The target is the bacterial twitching motility protein PilT.

Target sequence: MRLLVDSHVLLWWLEGGPGLSPAAFEAMADGANELFLSAASVWELSIKQSVGKLRVDVDLRAHAGEQGFTELPVTGAHASVVRDLPFHHKDPFDRMLVAQARVEGLTLVTADPALRAYDVAILPATG

Starting binder sequence: DEEKERELDIRALKRILAFARMLRQSLKKGTANKEYARVTLKRLMFLARRLYKKNKDNPKIRELFKELVEIFKEIIELLQ

Predicted starting complex, target first:
Amino acid sequence: MRLLVDSHVLLWWLEGGPGLSPAAFEAMADGANELFLSAASVWELSIKQSVGKLRVDVDLRAHAGEQGFTELPVTGAHASVVRDLPFHHKDPFDRMLVAQARVEGLTLVTADPALRAYDVAILPATG
Amino acid sequence: DEEKERELDIRALKRILAFARMLRQSLKKGTANKEYARVTLKRLMFLARRLYKKNKDNPKIRELFKELVEIFKEIIELLQ
């Protein structure tokens, strides 16, 4: 599988938070699965750090790189797809991840059940 | 084939090692939830042992596993 993680899943994976199901953990640990981190998620987390809503003592990009995550840039093609997405959710970061998953053929790893309304492959992060 | 399968197993063990290093650091800083860390340590040990048994003849896997065992010992001490 080619796995695109959302920002919550990244934090749970890197900081050891409570969130990941055994199945999601094993999928992300499996060397046969590719791991992707979107620049949109880096941006989202950077905003939260800059306004004091998130305190993380580690360099998230460096740690993700050590674990074999491929950083996925946001392209004009990704951004253009967002225009045509149904309004199931209004969070621009989540909408970008859905667009990227469609364009790049990725499976989105997320705990947000509302994203299942989109026509993309989902691996539930919880439950 | 067999070479590709070994490369994927090495990649998996490297991910486990990176995760274990990060868990150790979070415990040293006091930012990790100890109950989550205990559950996670058990999962990491199970996955790492399975990879080791599958690849006993691979010197790279033995070297990575040796380092990983030392990190696991440190995590156990931090969880006391």

The structures and binding effects described here are computational predictions, and none is a laboratory measurement.

## Design 1: Met22

The first substitution is methionine 22 to asparagine, in the binder's first helix, where the methionine rests against target Leu14. Would it hurt the binder's grip?

Prediction: No, it would improve it greatly. Asn22 keeps the Leu14 contact and hydrogen-bonds to the target's Trp13 backbone, His63 and Gln67, while binder Phe19 gains a contact with target Gly17. A short amide can both donate and accept hydrogen bonds, which probably suits these polar partners. This design becomes the parent, the best so far and the basis for further substitutions.

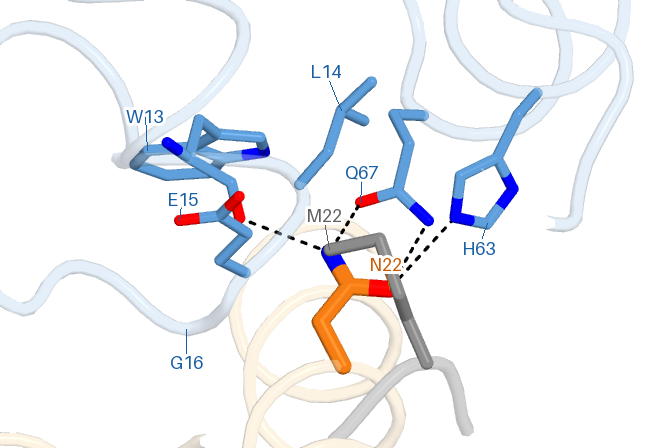
Methionine 22 to asparagine, with the old side chain in gray, the new one in orange, and target residues including Trp13, Leu14, His63 and Gln67 in blue. The close-ups each come from a single predicted structure, whose polar contacts are dashed; a bond that most other predictions lack is treated as absent in the text.

## Design 2: Arg15

Binder Arg15, in the first helix, hydrogen-bonds to the target backbone at Met28, Asp30 and Asn33 and touches Ala29 and Leu35. Does changing arginine 15 to glutamine hurt or help binding?

Prediction: It hurts badly, and the binder can no longer be placed reliably. Glutamine probably lacks the reach and the many donor groups needed to engage several backbone carbonyls at once. Arg15 stays.

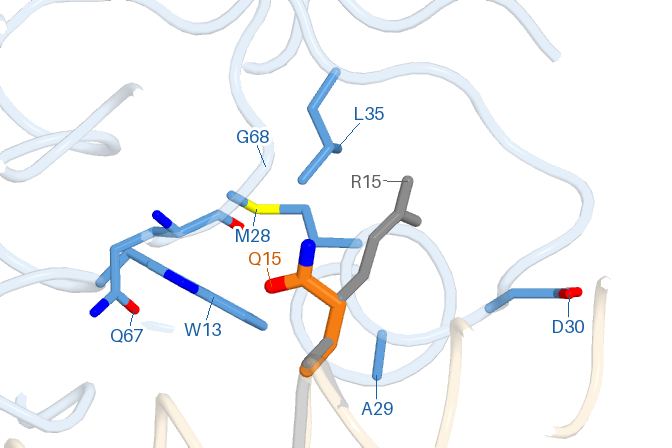
Arginine 15 to glutamine, overlaid on the parent's pose near target Met28, Ala29, Asp30 and Leu35.

## Design 3: Ala12

Ala12, in the binder's first helix, only grazes target Ala29 and Gly31. Is binding tighter or looser after changing alanine 12 to leucine?

Prediction: Much looser. Leu12 presses against Ala29, but binder Leu47 loses its contact with target Phe25. A bulky side chain here may shift the binder out of its seat, and the parent keeps alanine.

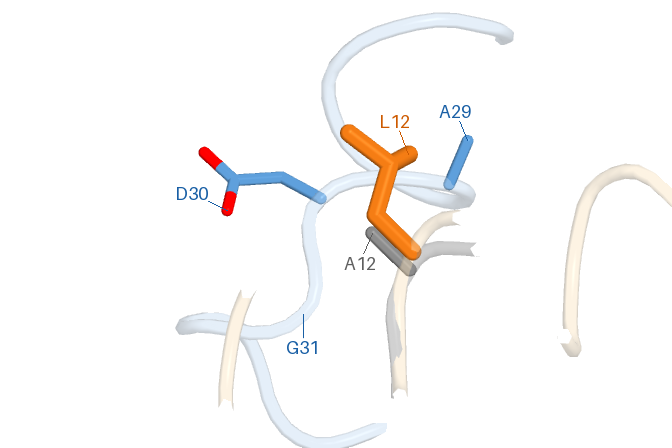
Alanine 12 to leucine beside target Ala29, Asp30 and Gly31.

## Design 4: Asn22

Binder Asn22 touches target Leu14 and hydrogen-bonds to the Trp13 backbone, His63 and Gln67. Would changing asparagine 22 to glutamine weaken the grip?

Prediction: Yes, severely. Gln22 lies against Leu14 and Glu15 and still bonds to His63, but the Trp13 and Gln67 bonds disappear, as does binder Phe19's contact with target Gly17. One extra methylene seems to put the amide out of register. Asn22 stays.

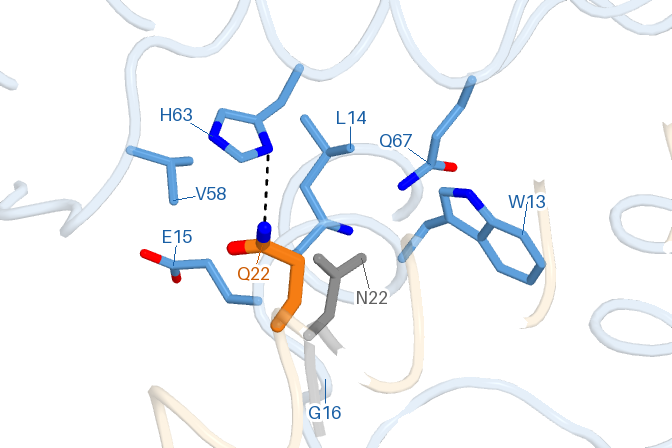
Asparagine 22 to glutamine among target Trp13, Leu14, Glu15, His63 and Gln67.

## Design 5: Asn22

The same binder asparagine, linking target Trp13, His63 and Gln67, now gives way to a ring. Does changing asparagine 22 to histidine hurt or help?

Prediction: It hurts greatly. His22 contacts target Val58 and bonds to His63, abandoning Trp13, Leu14 and Gln67. Binder Arg43 gains a bond to the target's Leu20 backbone, but binder Ser26 loses its bond to the Glu15 backbone and Phe19 leaves Gly17. The ring probably cannot reproduce the short amide's geometry, and the parent stands.

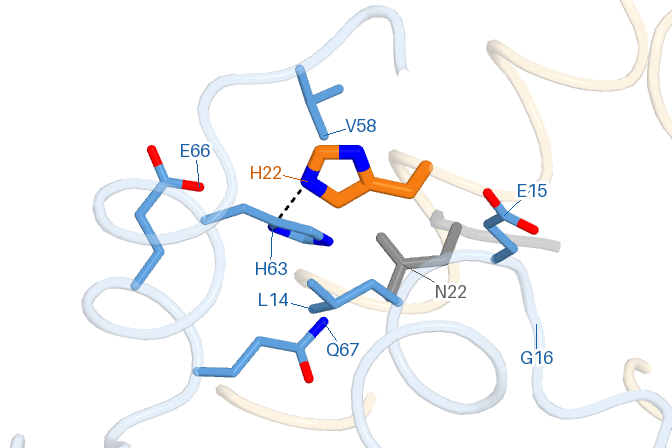
Asparagine 22 to histidine near target Leu14, Val58, His63 and Gln67.

## Design 6: Phe19

Phe19, in the binder's first helix, covers target Trp13, Gly16, Gly17 and Phe25. Does changing phenylalanine 19 to serine tighten or loosen binding?

Prediction: It loosens it sharply. Ser19 hydrogen-bonds to the Gly16 backbone but leaves both aromatic residues, and binder Asn22 switches its backbone bond from target Trp13 to Leu14. A small polar group is likely a poor replacement for nonpolar contact on this patch. The substitution is dropped.

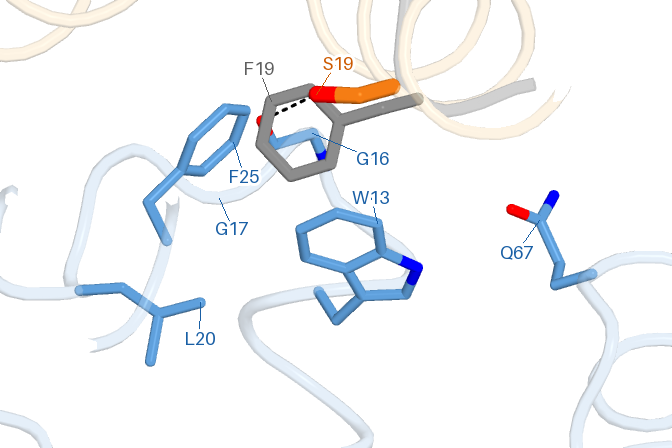
Phenylalanine 19 to serine beside target Trp13, Gly16, Gly17 and Phe25.

## Design 7: Arg11, Arg15, Asn22 and Leu44

This design changes arginine 11 to tyrosine, arginine 15 to glutamine, asparagine 22 to alanine and leucine 44 to glutamate. In the parent, Arg11 bonds to the target's Gly31 backbone, Arg15 and Asn22 make the bonds already described, and Leu44, in the second helix, meets target Phe25. Would the combination hurt the grip?

Prediction: Yes, greatly, and no dependable binding arrangement emerges. Gln15 has this effect by itself, so the result says little about the other three substitutions. None is kept.

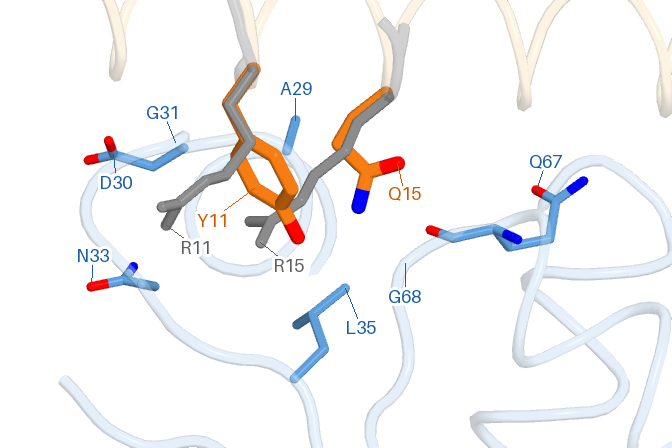
Arginine 15 to glutamine and arginine 11 to tyrosine, overlaid on the parent's pose near target Ala29, Asp30, Gly31 and Asn33.

## Design 8: Arg11

Binder Arg11, in the first helix, lies along Gly31 in a target loop and hydrogen-bonds to its backbone. Does changing arginine 11 to serine alone hurt or help?

Prediction: It hurts a great deal. Ser11 merely brushes Gly31, and the bond is gone. Serine is probably too short to reach the loop from here, so Arg11 stays.

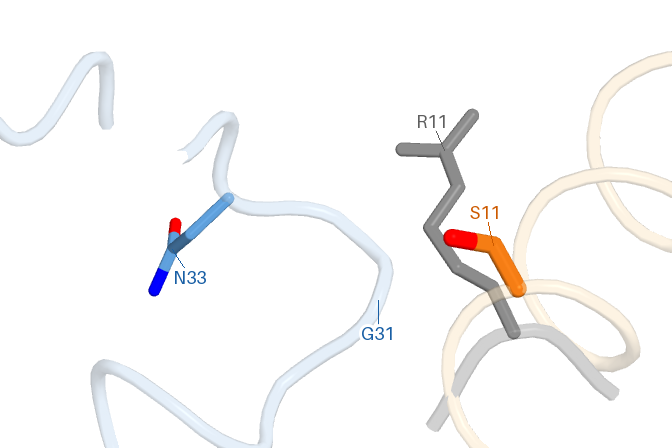
Arginine 11 to serine near target Gly31 and Asn33.

## Design 9: Leu8

Leu8, early in the binder's first helix, sits against target Gly31 and Ala32. Is binding tighter or looser after changing leucine 8 to aspartate?

Prediction: Tighter. Asp8 touches the same two residues, so the contacts do not explain the gain. One possibility is that its negative charge steadies binder Arg11, a helical turn away. This design becomes the parent.

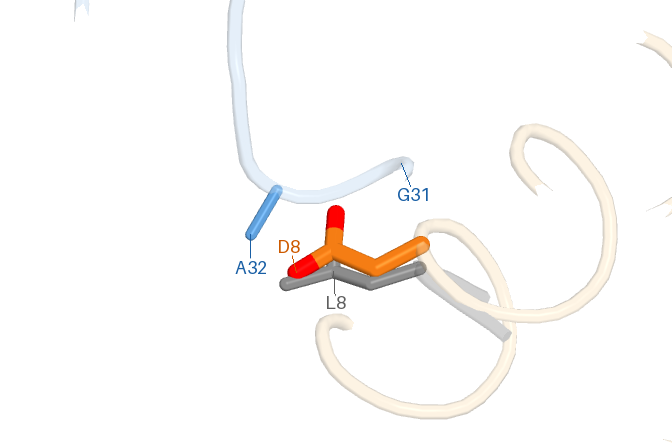
Leucine 8 to aspartate beside target Gly31 and Ala32.

## Design 10: Arg43

Arg43, in the binder's second helix, leans on Pro22 and Phe25 in a target helix. Would changing arginine 43 to histidine hurt the grip?

Prediction: No, binding should hold about steady. His43 keeps both contacts and adds a hydrogen bond to target Glu26, which binder Leu47 now also touches. Histidine seems an adequate stand-in, but the extra contacts bring no clear gain, and Arg43 stays.

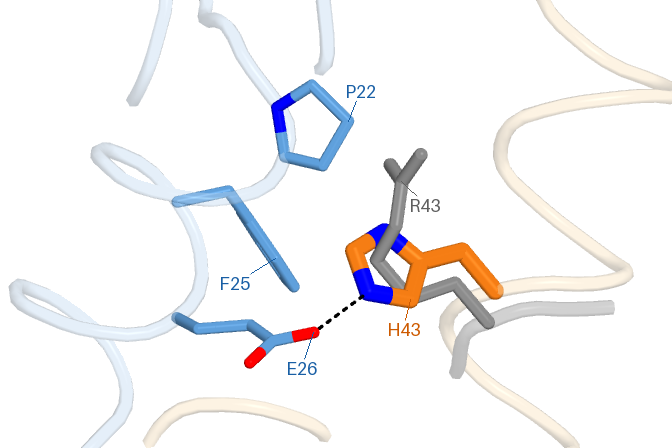
Arginine 43 to histidine beside target Pro22, Phe25 and Glu26.

## Design 11: Asn22

In the current parent, Asn22 touches target Leu14 and bonds to Gln67 and the Trp13 backbone. Does changing asparagine 22 to valine hurt or help?

Prediction: It hurts. Val22 contacts only target Glu15. Its side chain cannot form hydrogen bonds, which likely accounts for the decline, and the parent is unchanged.

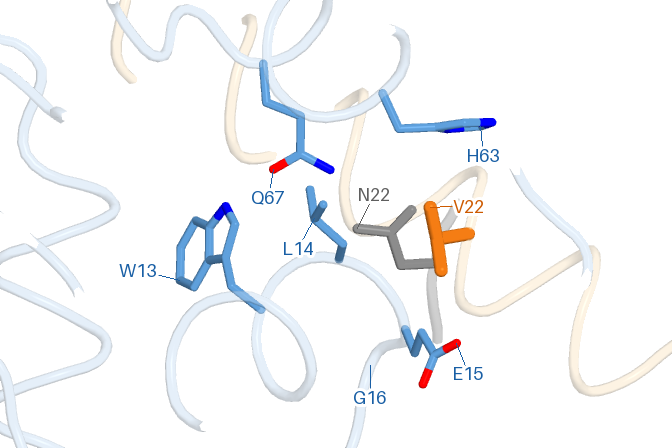
Asparagine 22 to valine among target Trp13, Leu14, Glu15 and Gln67.

## Design 12: Asn22

Next, the binder's link to target Trp13, Leu14 and Gln67 is trimmed to a methyl group. Is binding tighter or looser after changing asparagine 22 to alanine?

Prediction: Looser. Like valine, Ala22 touches only target Glu15. Small size alone is apparently not enough, and the site seems to need a precisely placed amide. Asn22 stays.

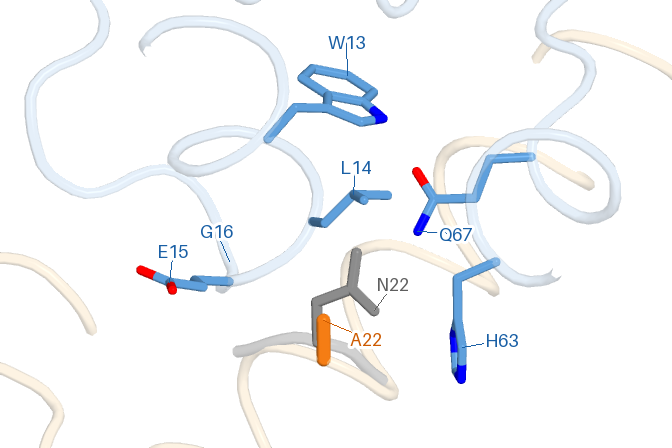
Asparagine 22 to alanine among target Trp13, Leu14, Glu15 and Gln67.

## Design 13: Ala12

Binder Ala12 still makes only glancing contact with target Ala29 and Gly31. Would changing alanine 12 to serine weaken the grip?

Prediction: No, it would improve it. Ser12 hydrogen-bonds to the Gly31 backbone. Unlike leucine, serine adds little bulk, which probably lets it gain a bond without crowding the loop. This design becomes the parent.

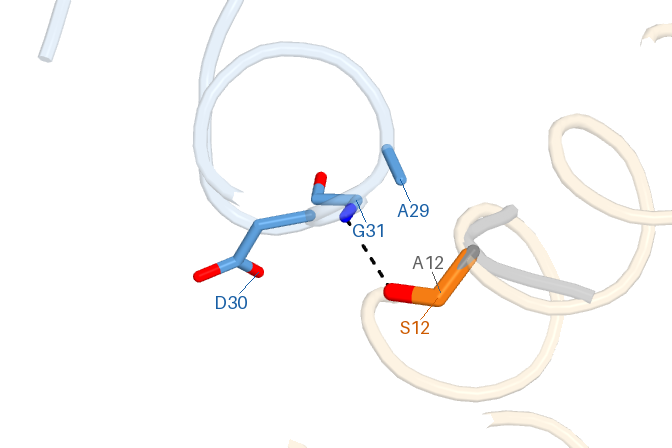
Alanine 12 to serine beside target Ala29, Asp30 and Gly31.

## Design 14: Phe19, Tyr36, Val39 and Leu44

This design changes phenylalanine 19 to valine and, in the second helix, tyrosine 36 to glutamate, valine 39 to glutamate and leucine 44 to methionine. Phe19 covers target Trp13, Gly16 and Phe25, while Tyr36 touches target Gly17 and Pro18 and bonds to the Gly17 backbone. Val39 has no lasting target contact, and Leu44 meets Phe25. Does the set hurt or help?

Prediction: It helps. Val19 and Met44 keep their predecessors' partners, Glu36 retains only Pro18, and Glu39 stays clear of the target. Binder Leu23 now reaches target Gly16 and Pro18, and binder Thr40 reaches Gly17.

Removing two large rings may let the helices settle closer to this loop, though no single substitution can be credited. Unlike serine, valine preserves nonpolar contact at position 19. All four substitutions enter the parent.

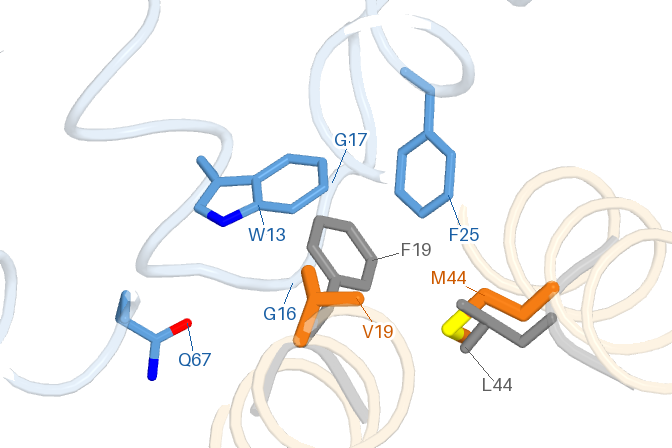
Phenylalanine 19 to valine and leucine 44 to methionine near target Trp13, Gly16, Gly17 and Phe25.

## Design 15: Ala37

Ala37, in the binder's second helix, just skims target Pro18. Is binding tighter or looser after changing alanine 37 to serine?

Prediction: Neither, really. Ser37 is just as marginal, and its hydroxyl apparently finds no partner on the target. The parent keeps alanine.

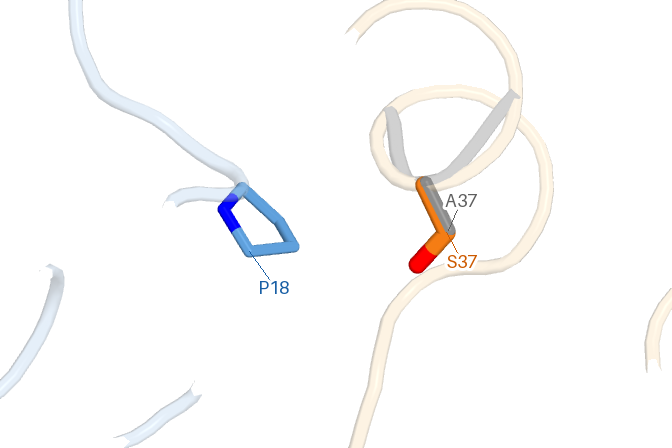
Alanine 37 to serine near target Pro18.

## Design 16: Ser26

Ser26, in the binder's first helix, hydrogen-bonds to the backbone of target Glu15. Would changing serine 26 to valine hurt the grip?

Prediction: No, binding should stay about the same. Val26 rests against Glu15 without the bond, suggesting that the bond contributes little or that the new contact compensates. Ser26 stays.

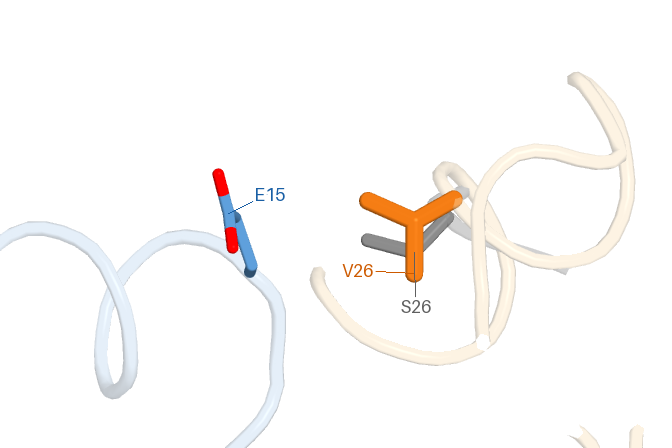
Serine 26 to valine beside target Glu15.

## Design 17: Arg43

Binder Arg43 still lies across target Pro22 and Phe25. Does changing arginine 43 to leucine hurt or help?

Prediction: It hurts badly. Leu43 makes no persistent contact with the target. Binder Arg11 also loses its close fit against target Gly31, and binder Asn22 loses its bonds to Trp13 and Gln67, suggesting that the whole binder shifts. Since histidine is tolerated, a flat, polar group may matter more here than arginine itself. The substitution is dropped.

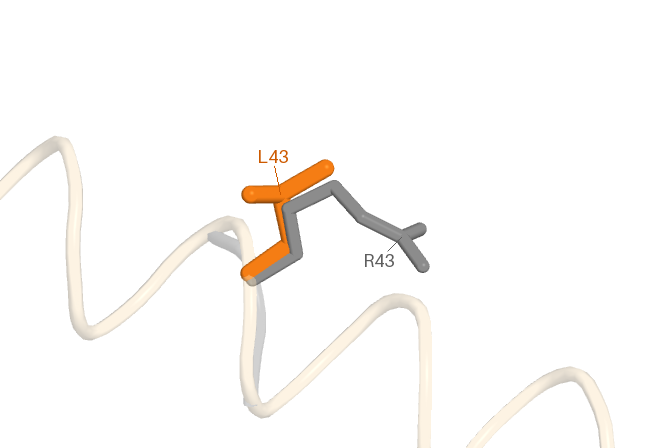
Arginine 43 to leucine, with the parent binder overlaid on the new pose.

## Design 18: Asp8, Ser12, Ser26 and Leu47

This design changes aspartate 8 to phenylalanine, serine 12 to valine, serine 26 to methionine and leucine 47 to tyrosine. Asp8 touches target Gly31 and Ala32, Ser12 bonds to the Gly31 backbone, and Ser26 bonds to the Glu15 backbone. Leu47, in the second helix, meets target Phe25 and Glu26. Is binding tighter or looser with all four?

Prediction: Far looser, with no trustworthy placement of the binder. Every side chain grows, so crowding is plausible, and Val12 cannot make serine's bond. The cause cannot be assigned to one substitution, and none is kept.

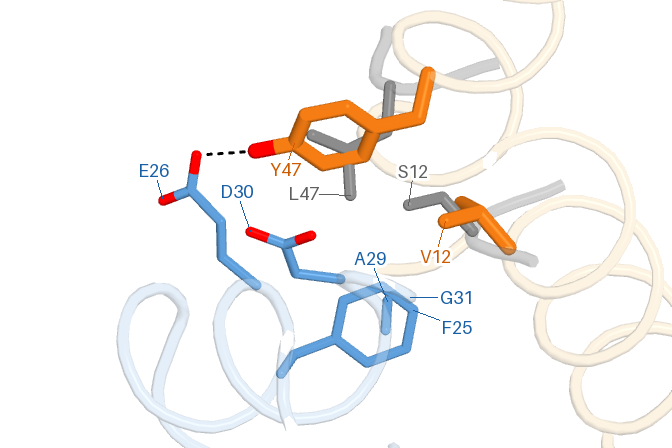
Leucine 47 to tyrosine and serine 12 to valine near target Phe25, Glu26, Ala29 and Gly31.

## What the predictions favor

The best binder is design 14, which has a confidently modelled interface and is predicted to bind far better than the start. It carries Asp8, Ser12, Val19, Asn22, Glu36, Glu39 and Met44.

Final binder sequence: DEEKEREDDIRSLKRILAVARNLRQSLKKGTANKEEARETLKRMMFLARRLYKKNKDNPKIRELFKELVEIFKEIIELLQ

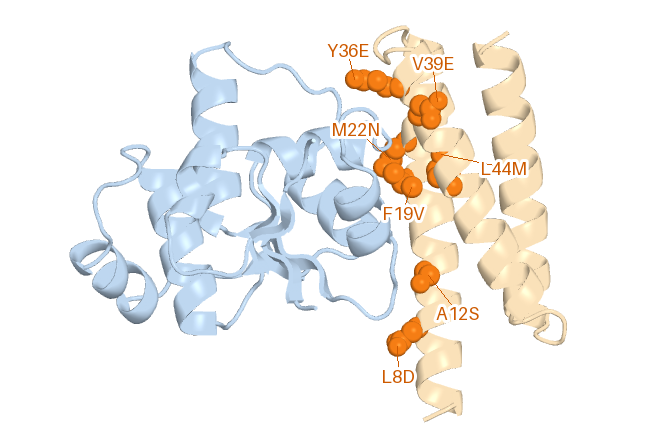
The final complex, with the target in pale blue, the binder in pale orange, and side chains that differ from the start as orange spheres.

Along the target backbone from Met28 to Asn33, the predictions favor hydrogen-bond donors of suitable length: long arginines at binder positions 11 and 15, and a small serine at 12. Aspartate is preferred to leucine at 8, for reasons that remain unclear. At binder position 22, asparagine beats every alternative tried, probably by bridging the target's Trp13 backbone and Gln67.

The target's Trp13 and Phe25 patch appears to want nonpolar cover, supplied by binder Val19 and, on Phe25, by Met44 and Leu47. Binder Leu23, Glu36 and Thr40 line the target loop from Gly16 to Pro18. Arginine or histidine serves at binder position 43, while the small changes tried at 26 and 37 make little difference.

The predictions argue against shortening Arg11 or Arg15, adding leucine's bulk at 12, replacing Asn22 even with glutamine, and placing serine at 19 or leucine at 43.